# Designing a minibinder against a Bacillus DUF2750 protein

The target is a DUF2750 domain-containing protein from an unclassified Bacillus.

Target sequence: MNKKENEAIINQEPHIRYEYFVKKVCECEEVWILFKDSSAAIVDADGNTRFPFFPEKESAETFAVGSEFRAESIDMDNFINGWLKQMKIDGIKPSIFPNGKNMTIVEVDVLLRDLKKELESN

Starting binder: MLKGVYFIDTPDPEEALRVIEMLFKKGYVNFEDGVESLKAFVVMNGLSEKEYEELLKKVEEIYKRLQ

The predicted pose of the binder on its target:
């Protein structure tokens, strides 16, 4: 994805970015996170913790611009069977494709259902 | 709970300090990770070095109070 295409998708509405995320990560079989000594998380003013996930390296880098975090990929099997499984146990919801203004916060089970449906439709 | 750095989902510095205090209380961050979370907040919200230094002193005071 070039810079102009990255900027276009980042500025779309959250539900469009969510649909793009599901399609793209299933196509590429990888998900992007932000990492420094450990994975980055988002916390809101009420103390709710969420883990951010991005469909592409450039999208993660744009979100973290100016910070010390780096984009790293995790493969789809590890995402589904490792990350999402543990997040459900810990009560941590995924933040899908945040752009600094908004994001889709989704129940783990809903995300798993949407990923499975996308994988089976091909 | 593993050591980690957090992106704080608010533009308000006073809310960010309360979030950092909560992270300390819960044991989600040590002092160094709390400071790195503040740095990320400062960068994301375009705060100056002077504003960072003022907030850092408050984070230090919060951490000492909780010891």
């Amino acid at each position: 994805m070039n810079k102009k295409e990255n900027e276009a998708i980042i500025n779309q509405e959250p539900h469009i970015r969510y649909e793009y995320f599901v399609k793209k990560v299933c196509e590429c079989e990888e998900v992007w996170i932000l990492f420094k000594d450990s994975s980055a998380a988002i916390v809101d003013a009420d103390g709710n913790t969420r883990f951010p996930f991005f469909p592409e390296k450039e999208s993660a880098e744009t979100f973290a611009v100016g910070s010390e975090f780096r984009a790293e990929s995790i493969d789809m099997d590890n995402f589904i069977n490792g990350w999402l499984k543990q997040m459900k146990i810990d009560g941590i919801k995924p933040s899908i494709f945040p752009n600094g203004k908004n994001m889709t916060i989704v129940e783990v089970d809903v995300l798993l259902r949407d990923l499975k449906k996308e994988l089976e439709s091909n | 709970m593993l050591k980690g750095v957090y992106f704080i989902d608010t533009p308000d510095p006073e809310e960010a300090l309360r979030v950092i205090e909560m992270l300390f209380k819960k044991g989600y961050v040590n002092f160094e990770d709390g400071v790195e979370s503040l740095k990320a907040f400062v960068v994301m919200n375009g705060l100056s070095e002077k504003e960072y230094e003022e907030l850092l002193k408050k984070v230090e005071e919060i951490y000492k109070r909780l010891q």

All structures and effects on binding described here are a model's predictions, not measurements.

## A40L

Q: The starting design has no reliable pose, so Ala40, in the binder's second helix, has no defined partners. What does leucine do there?

A: The variant is far more likely to bind, by the model, and becomes the working design. Leu40 rests against the target's Ser67 and Phe69. Its longer nonpolar side chain probably supplies an anchor that alanine is too short to provide.

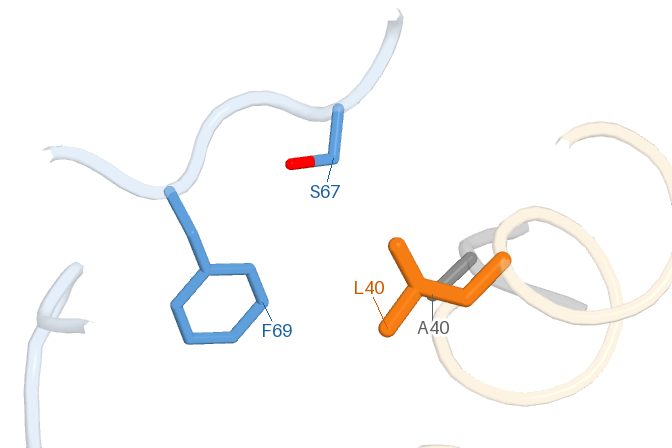
A40L beside the target's Ser67 and Phe69, with the old side chain gray, the new one orange and target residues blue. Dashes in these pictures mark polar contacts in a single prediction; the text counts only contacts that most of the models share.

## Y6W

Q: The binder's loop residue Tyr6 lies against the target's Ala41, Val43 and Thr49. How does tryptophan compare?

A: Computed binding drops sharply, and the model can no longer place the binder reliably. The double ring may be too bulky for this site.

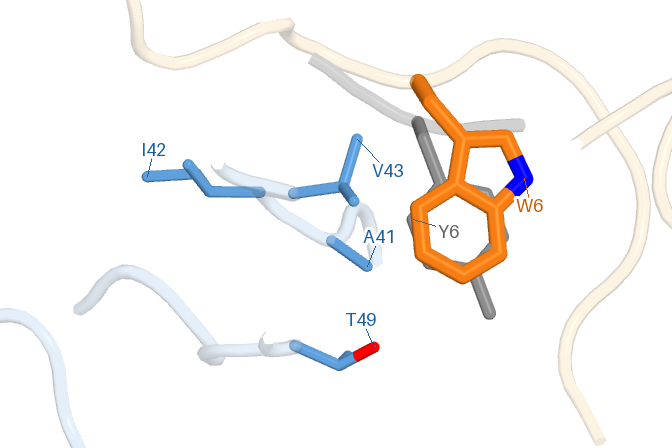
Y6W with the target's Ala41, Ile42, Val43 and Thr49.

## L23A

Q: Leu23, in the binder's first helix, contacts the target's Val43. What follows from shortening it to alanine?

A: This variant comes out far behind in the prediction, with no dependable pose. A lone methyl group likely leaves a gap in the hydrophobic packing around that valine.

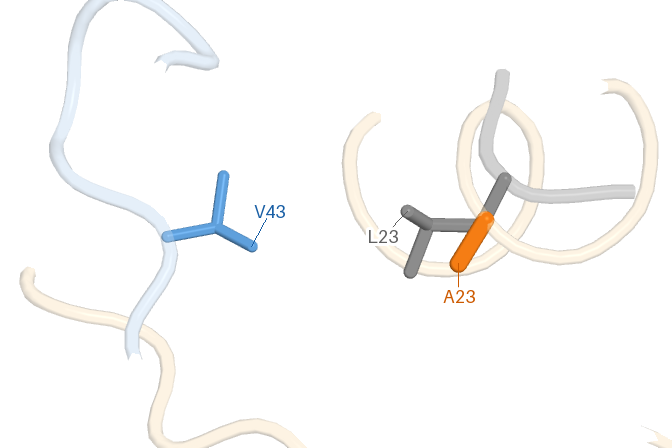
L23A with the target's Val43.

## I8A

Q: The binder's loop residue Ile8 also touches the target's Val43. What is the effect of alanine here?

A: The modelled interaction gets much weaker and the pose becomes uncertain. The target's valine seems to need nonpolar cover from the loop as well as the helix.

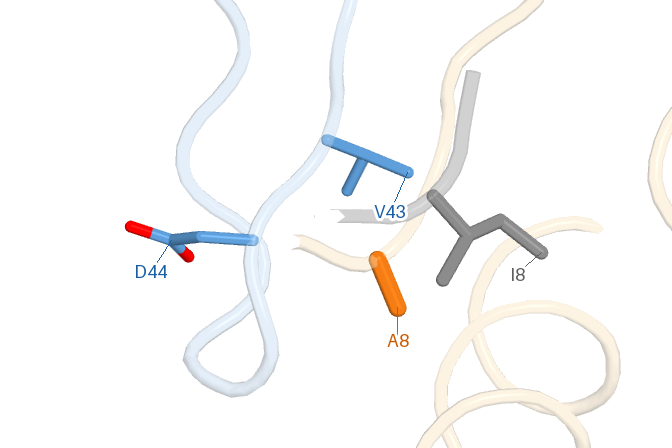
I8A, overlaid on the earlier design's pose, with the target's Val43 and Asp44.

## L2D+M22F

Q: The binder's Leu2, in the opening loop, meets the target's Ile92, while Met22 in the first helix lies over the target's Gly47. How do aspartate and phenylalanine fare in their places?

A: Binding is much less likely, by the model, and no clear pose remains. A charge beside isoleucine could be costly, as could a rigid ring against the target's backbone, but the two effects cannot be separated.

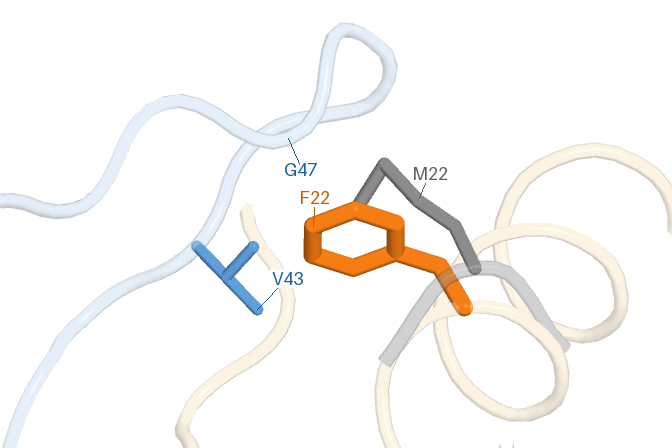
M22F with the target's Val43 and Gly47.

## L23M+E36D

Q: The binder's Leu23 contacts the target's Val43. Its Glu36, in the second helix, forms a salt bridge with the target's Lys36 and sits near the target's like-charged Glu68. What do methionine and aspartate change?

A: Computed binding falls steeply, leaving the placement unresolved. Methionine lacks leucine's branched shape, and aspartate may be too short to reach the lysine. Either swap could be responsible.

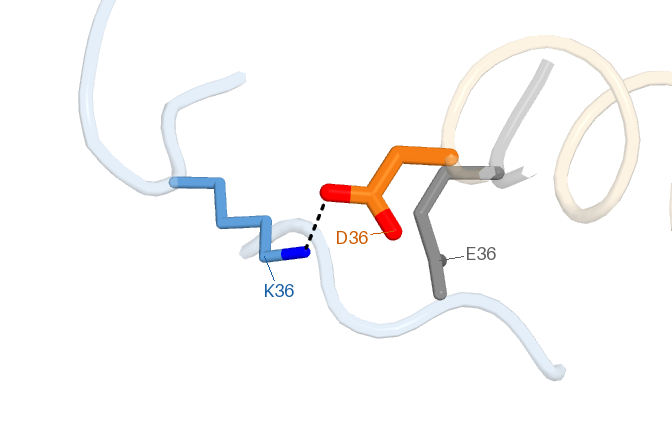
E36D with the target's Lys36.

## V5W

Q: Val5, in the binder's loop, touches the target's Phe69. What happens with tryptophan next to that ring?

A: The variant lands far behind in the prediction and has no trustworthy pose. Aromatic rings can pack well together, but this spot may have room only for a compact side chain.

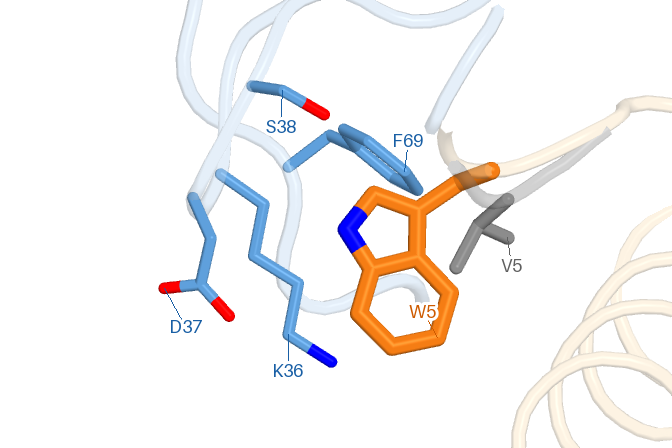
V5W with the target's Lys36, Asp37, Ser38 and Phe69.

## F7Y+I8Q

Q: The binder's Phe7 nestles among the target's Leu34, Ala40, Ile42 and Phe63, and its backbone hydrogen-bonds to that of the target's Ala41 and Val43. Neighboring Ile8 contacts the same valine. How do tyrosine and glutamine compare?

A: The modelled interaction weakens greatly, and the binder has no settled position. Both swaps bring polar groups into nonpolar surroundings, where shedding water is probably costly. Neither can be blamed individually.

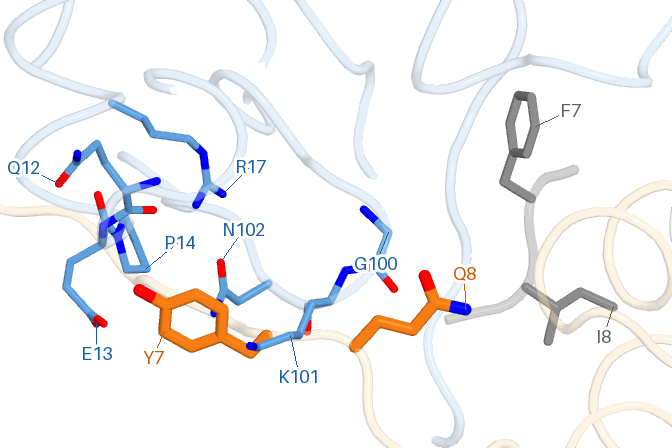
F7Y+I8Q, overlaid on the earlier design's pose, with the target's Gln12, Glu13, Pro14, Arg17, Gly100, Lys101 and Asn102.

## G4Q

Q: Gly4, in the binder's loop, only grazes the target's Ser38. What comes of giving it a glutamine side chain?

A: Computed binding goes down. Gln4 hydrogen-bonds to the backbone of the target's Ser39, and the backbone of the binder's Lys3 gains a bond to the target's Ser38. These additions do not explain the decline; perhaps the loop depends on glycine's flexibility.

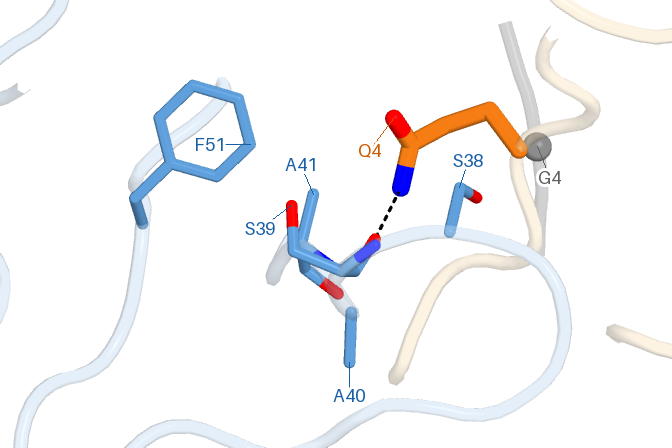
G4Q with the target's Ser38, Ser39, Ala40, Ala41 and Phe51.

## L2Y+I8V

Q: The binder's Leu2 and Ile8 contact the target's Ile92 and Val43, respectively. What if the first grows to tyrosine and the second shrinks to valine?

A: The pair makes binding far less likely, by the model. Tyr2 lies against the target's Ser39, Ala40, Ala41 and Phe51 and hydrogen-bonds to the serine's backbone, while Val8 still reaches the target's Val43. The contacts offer no clear explanation, and neither swap is tested alone.

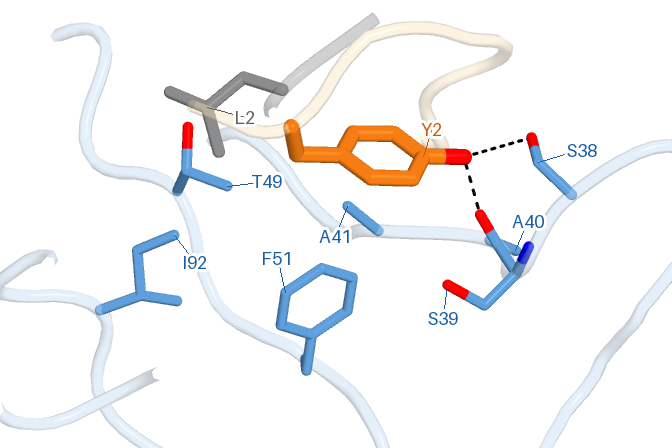
L2Y with the target's Ser38, Ser39, Ala40, Ala41, Thr49, Phe51 and Ile92.

## M22K

Q: The binder's Met22 lies over the target's Gly47. How does a charged lysine do there?

A: Computed binding is essentially unchanged, and the working design still carries only A40L. Lys22 hydrogen-bonds to the backbone of the target's Ala45. The binder's Tyr28 picks up the target's Thr49, while the binder's Met44 loses the target's Phe63, so gains and losses may cancel.

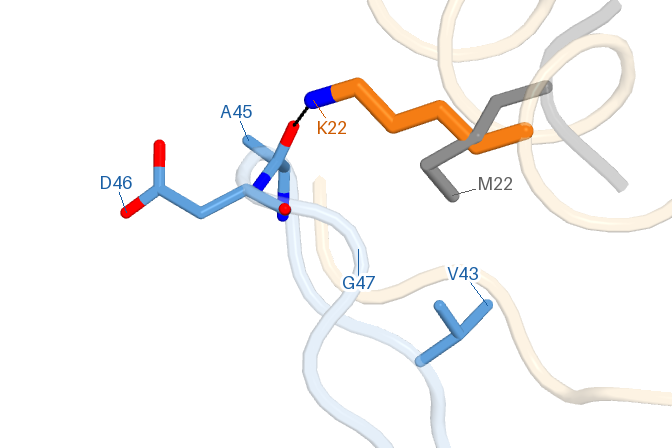
M22K with the target's Val43, Ala45, Asp46 and Gly47.

## L40G+V43F

Q: In the binder's second helix, Leu40 rests on the target's Ser67 and Phe69, and Val43 on the target's Gly66. What results from glycine and phenylalanine at these positions?

A: The modelled interaction becomes far weaker, with no reliable pose. Glycine removes the leucine that first settled the binder and tends to destabilize helices. That could be enough, although the phenylalanine may also contribute.

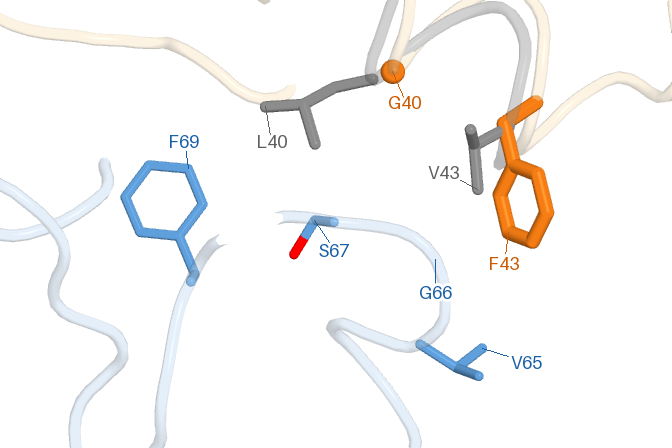
L40G+V43F with the target's Val65, Gly66, Ser67 and Phe69.

## L2V+Y28Q

Q: The binder's Leu2 touches the target's Ile92, whereas Tyr28, in a binder loop, has no consistent partner. How do valine and glutamine fare?

A: The variant comes out ahead in the prediction, and both swaps join A40L in the working design. Val2 now sits against the target's Thr49 and Phe51, and Gln28 just brushes that threonine. A compact nonpolar group may suit this patch, but the credit belongs to the pair.

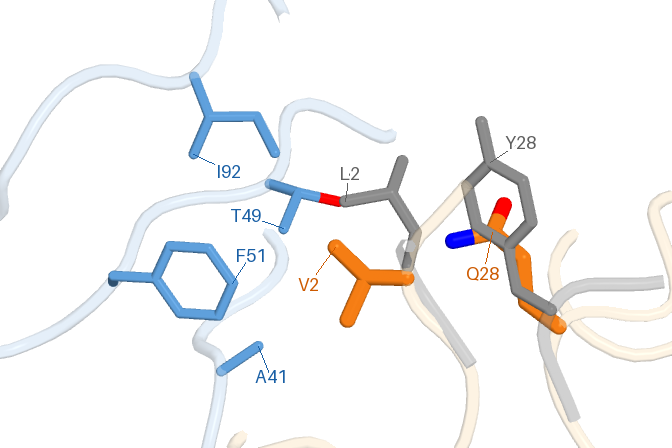
L2V+Y28Q with the target's Ala41, Thr49, Phe51 and Ile92.

## V5M

Q: The binder's Val5 contacts the target's Phe69. What does a longer, flexible methionine do?

A: Binding becomes less likely, by the model. Met5 touches the target's Lys36 as well as Phe69, and the binder's Lys3 gains a backbone hydrogen bond to the target's Ser38. However, the binder's Ile8 loses the target's Val43. Together with the tryptophan result, this suggests that extra bulk here unsettles the loop.

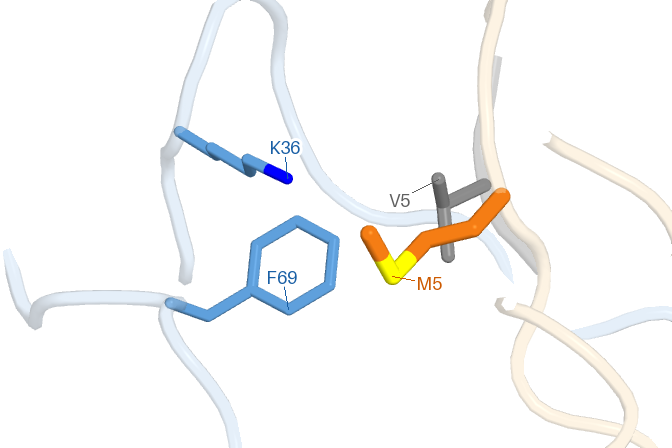
V5M with the target's Lys36 and Phe69.

## L23F+K26R

Q: In the binder's first helix, Leu23 meets the target's Val43, and Lys26 skims the target's Gly47. What changes with phenylalanine and arginine?

A: Computed binding goes down by a wide margin. Both new residues keep the old contacts, but the binder's Ile8 parts from the target's Val43, and its Met22 from the target's Asp46. The larger ring may displace its neighbors, though a role for arginine cannot be excluded.

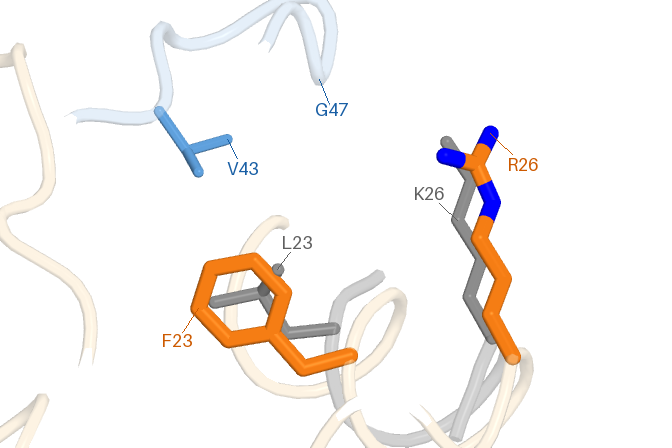
L23F+K26R with the target's Val43 and Gly47.

## Y6F

Q: The binder's Tyr6 now lies against the target's Ala41 and Val43. What is the effect of removing its hydroxyl?

A: The modelled interaction gets stronger, and Y6F enters the working design. Phe6 keeps the same partners, so the contacts alone do not explain the gain. This nonpolar patch plausibly prefers a plain ring to either a polar tip or tryptophan's bulk.

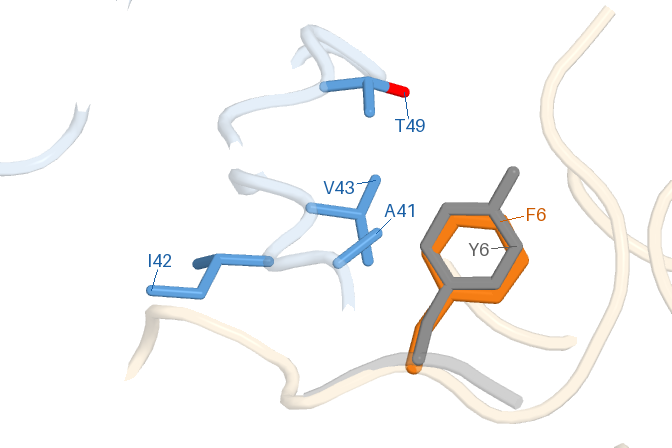
Y6F with the target's Ala41, Ile42, Val43 and Thr49.

## V29A+V43L

Q: The binder's loop residue Val29 has no lasting target contact, and its helical Val43 now only grazes the target's Val65. How do alanine and leucine compare?

A: This variant is more likely to bind, by the model, and both swaps are kept. Ala29 still has no steady partner, while Leu43 reaches the target's Gly66 and Ser67. The binder's Leu40 trades the target's Ser67 for Phe69, and its Glu36 no longer sits close to the target's Glu68. Better packing and less repulsion may both help, though neither swap is isolated.

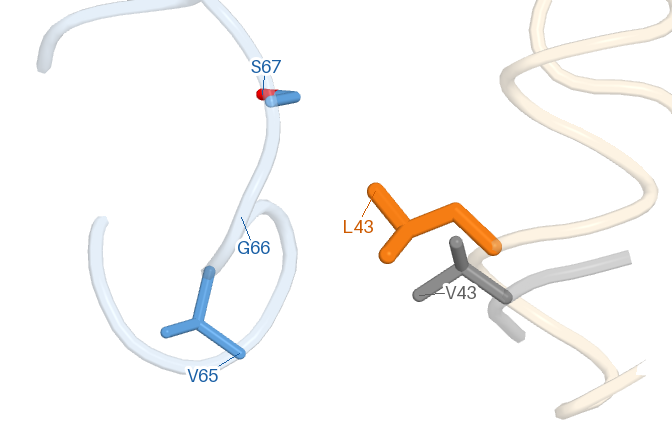
V43L with the target's Val65, Gly66 and Ser67.

## What this target wants from a binder

The best design carries L2V+Y6F+Y28Q+V29A+A40L+V43L. It comes out far ahead of the start in the prediction, with a confidently modelled interface.

Final binder: MVKGVFFIDTPDPEEALRVIEMLFKKGQANFEDGVESLKLFVLMNGLSEKEYEELLKKVEEIYKRLQ

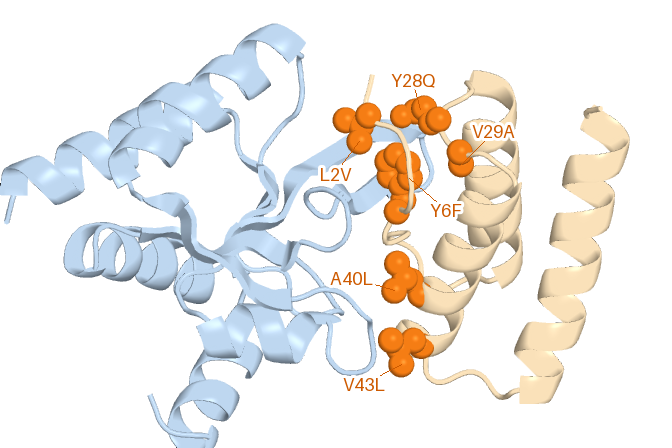
The final complex, with the target pale blue, the binder pale orange and side chains that differ from the start as orange spheres.

The predictions favor a binder loop that pairs with the target's strand at Ala41 and Val43, through backbone hydrogen bonds from Phe7 and Asp9. Nonpolar side chains surround this pairing. The binder's Phe7 sits among the target's Ala40, Ile42, Phe63 and Phe69, while its Phe6, Ile8, Val19 and Leu23 cover the target's Val43. A small Val2 in the binder meets the target's Thr49 and Phe51.

In the binder's second helix, the model favors leucines at 40 and 43, facing the target's Gly66, Ser67 and Phe69, with Met44 against the target's Phe63. Binder position 22 accepts either methionine or lysine.

The predictions argue against alanine at binder positions 8 and 23, tryptophan at 6, bulkier residues at 5 and glutamine at 4. Less certainly, since the evidence comes from paired swaps, they disfavor polar groups at 7 and 8 and a charge or large ring at 2. Well-fitted nonpolar side chains appear to matter more here than added hydrogen bonds.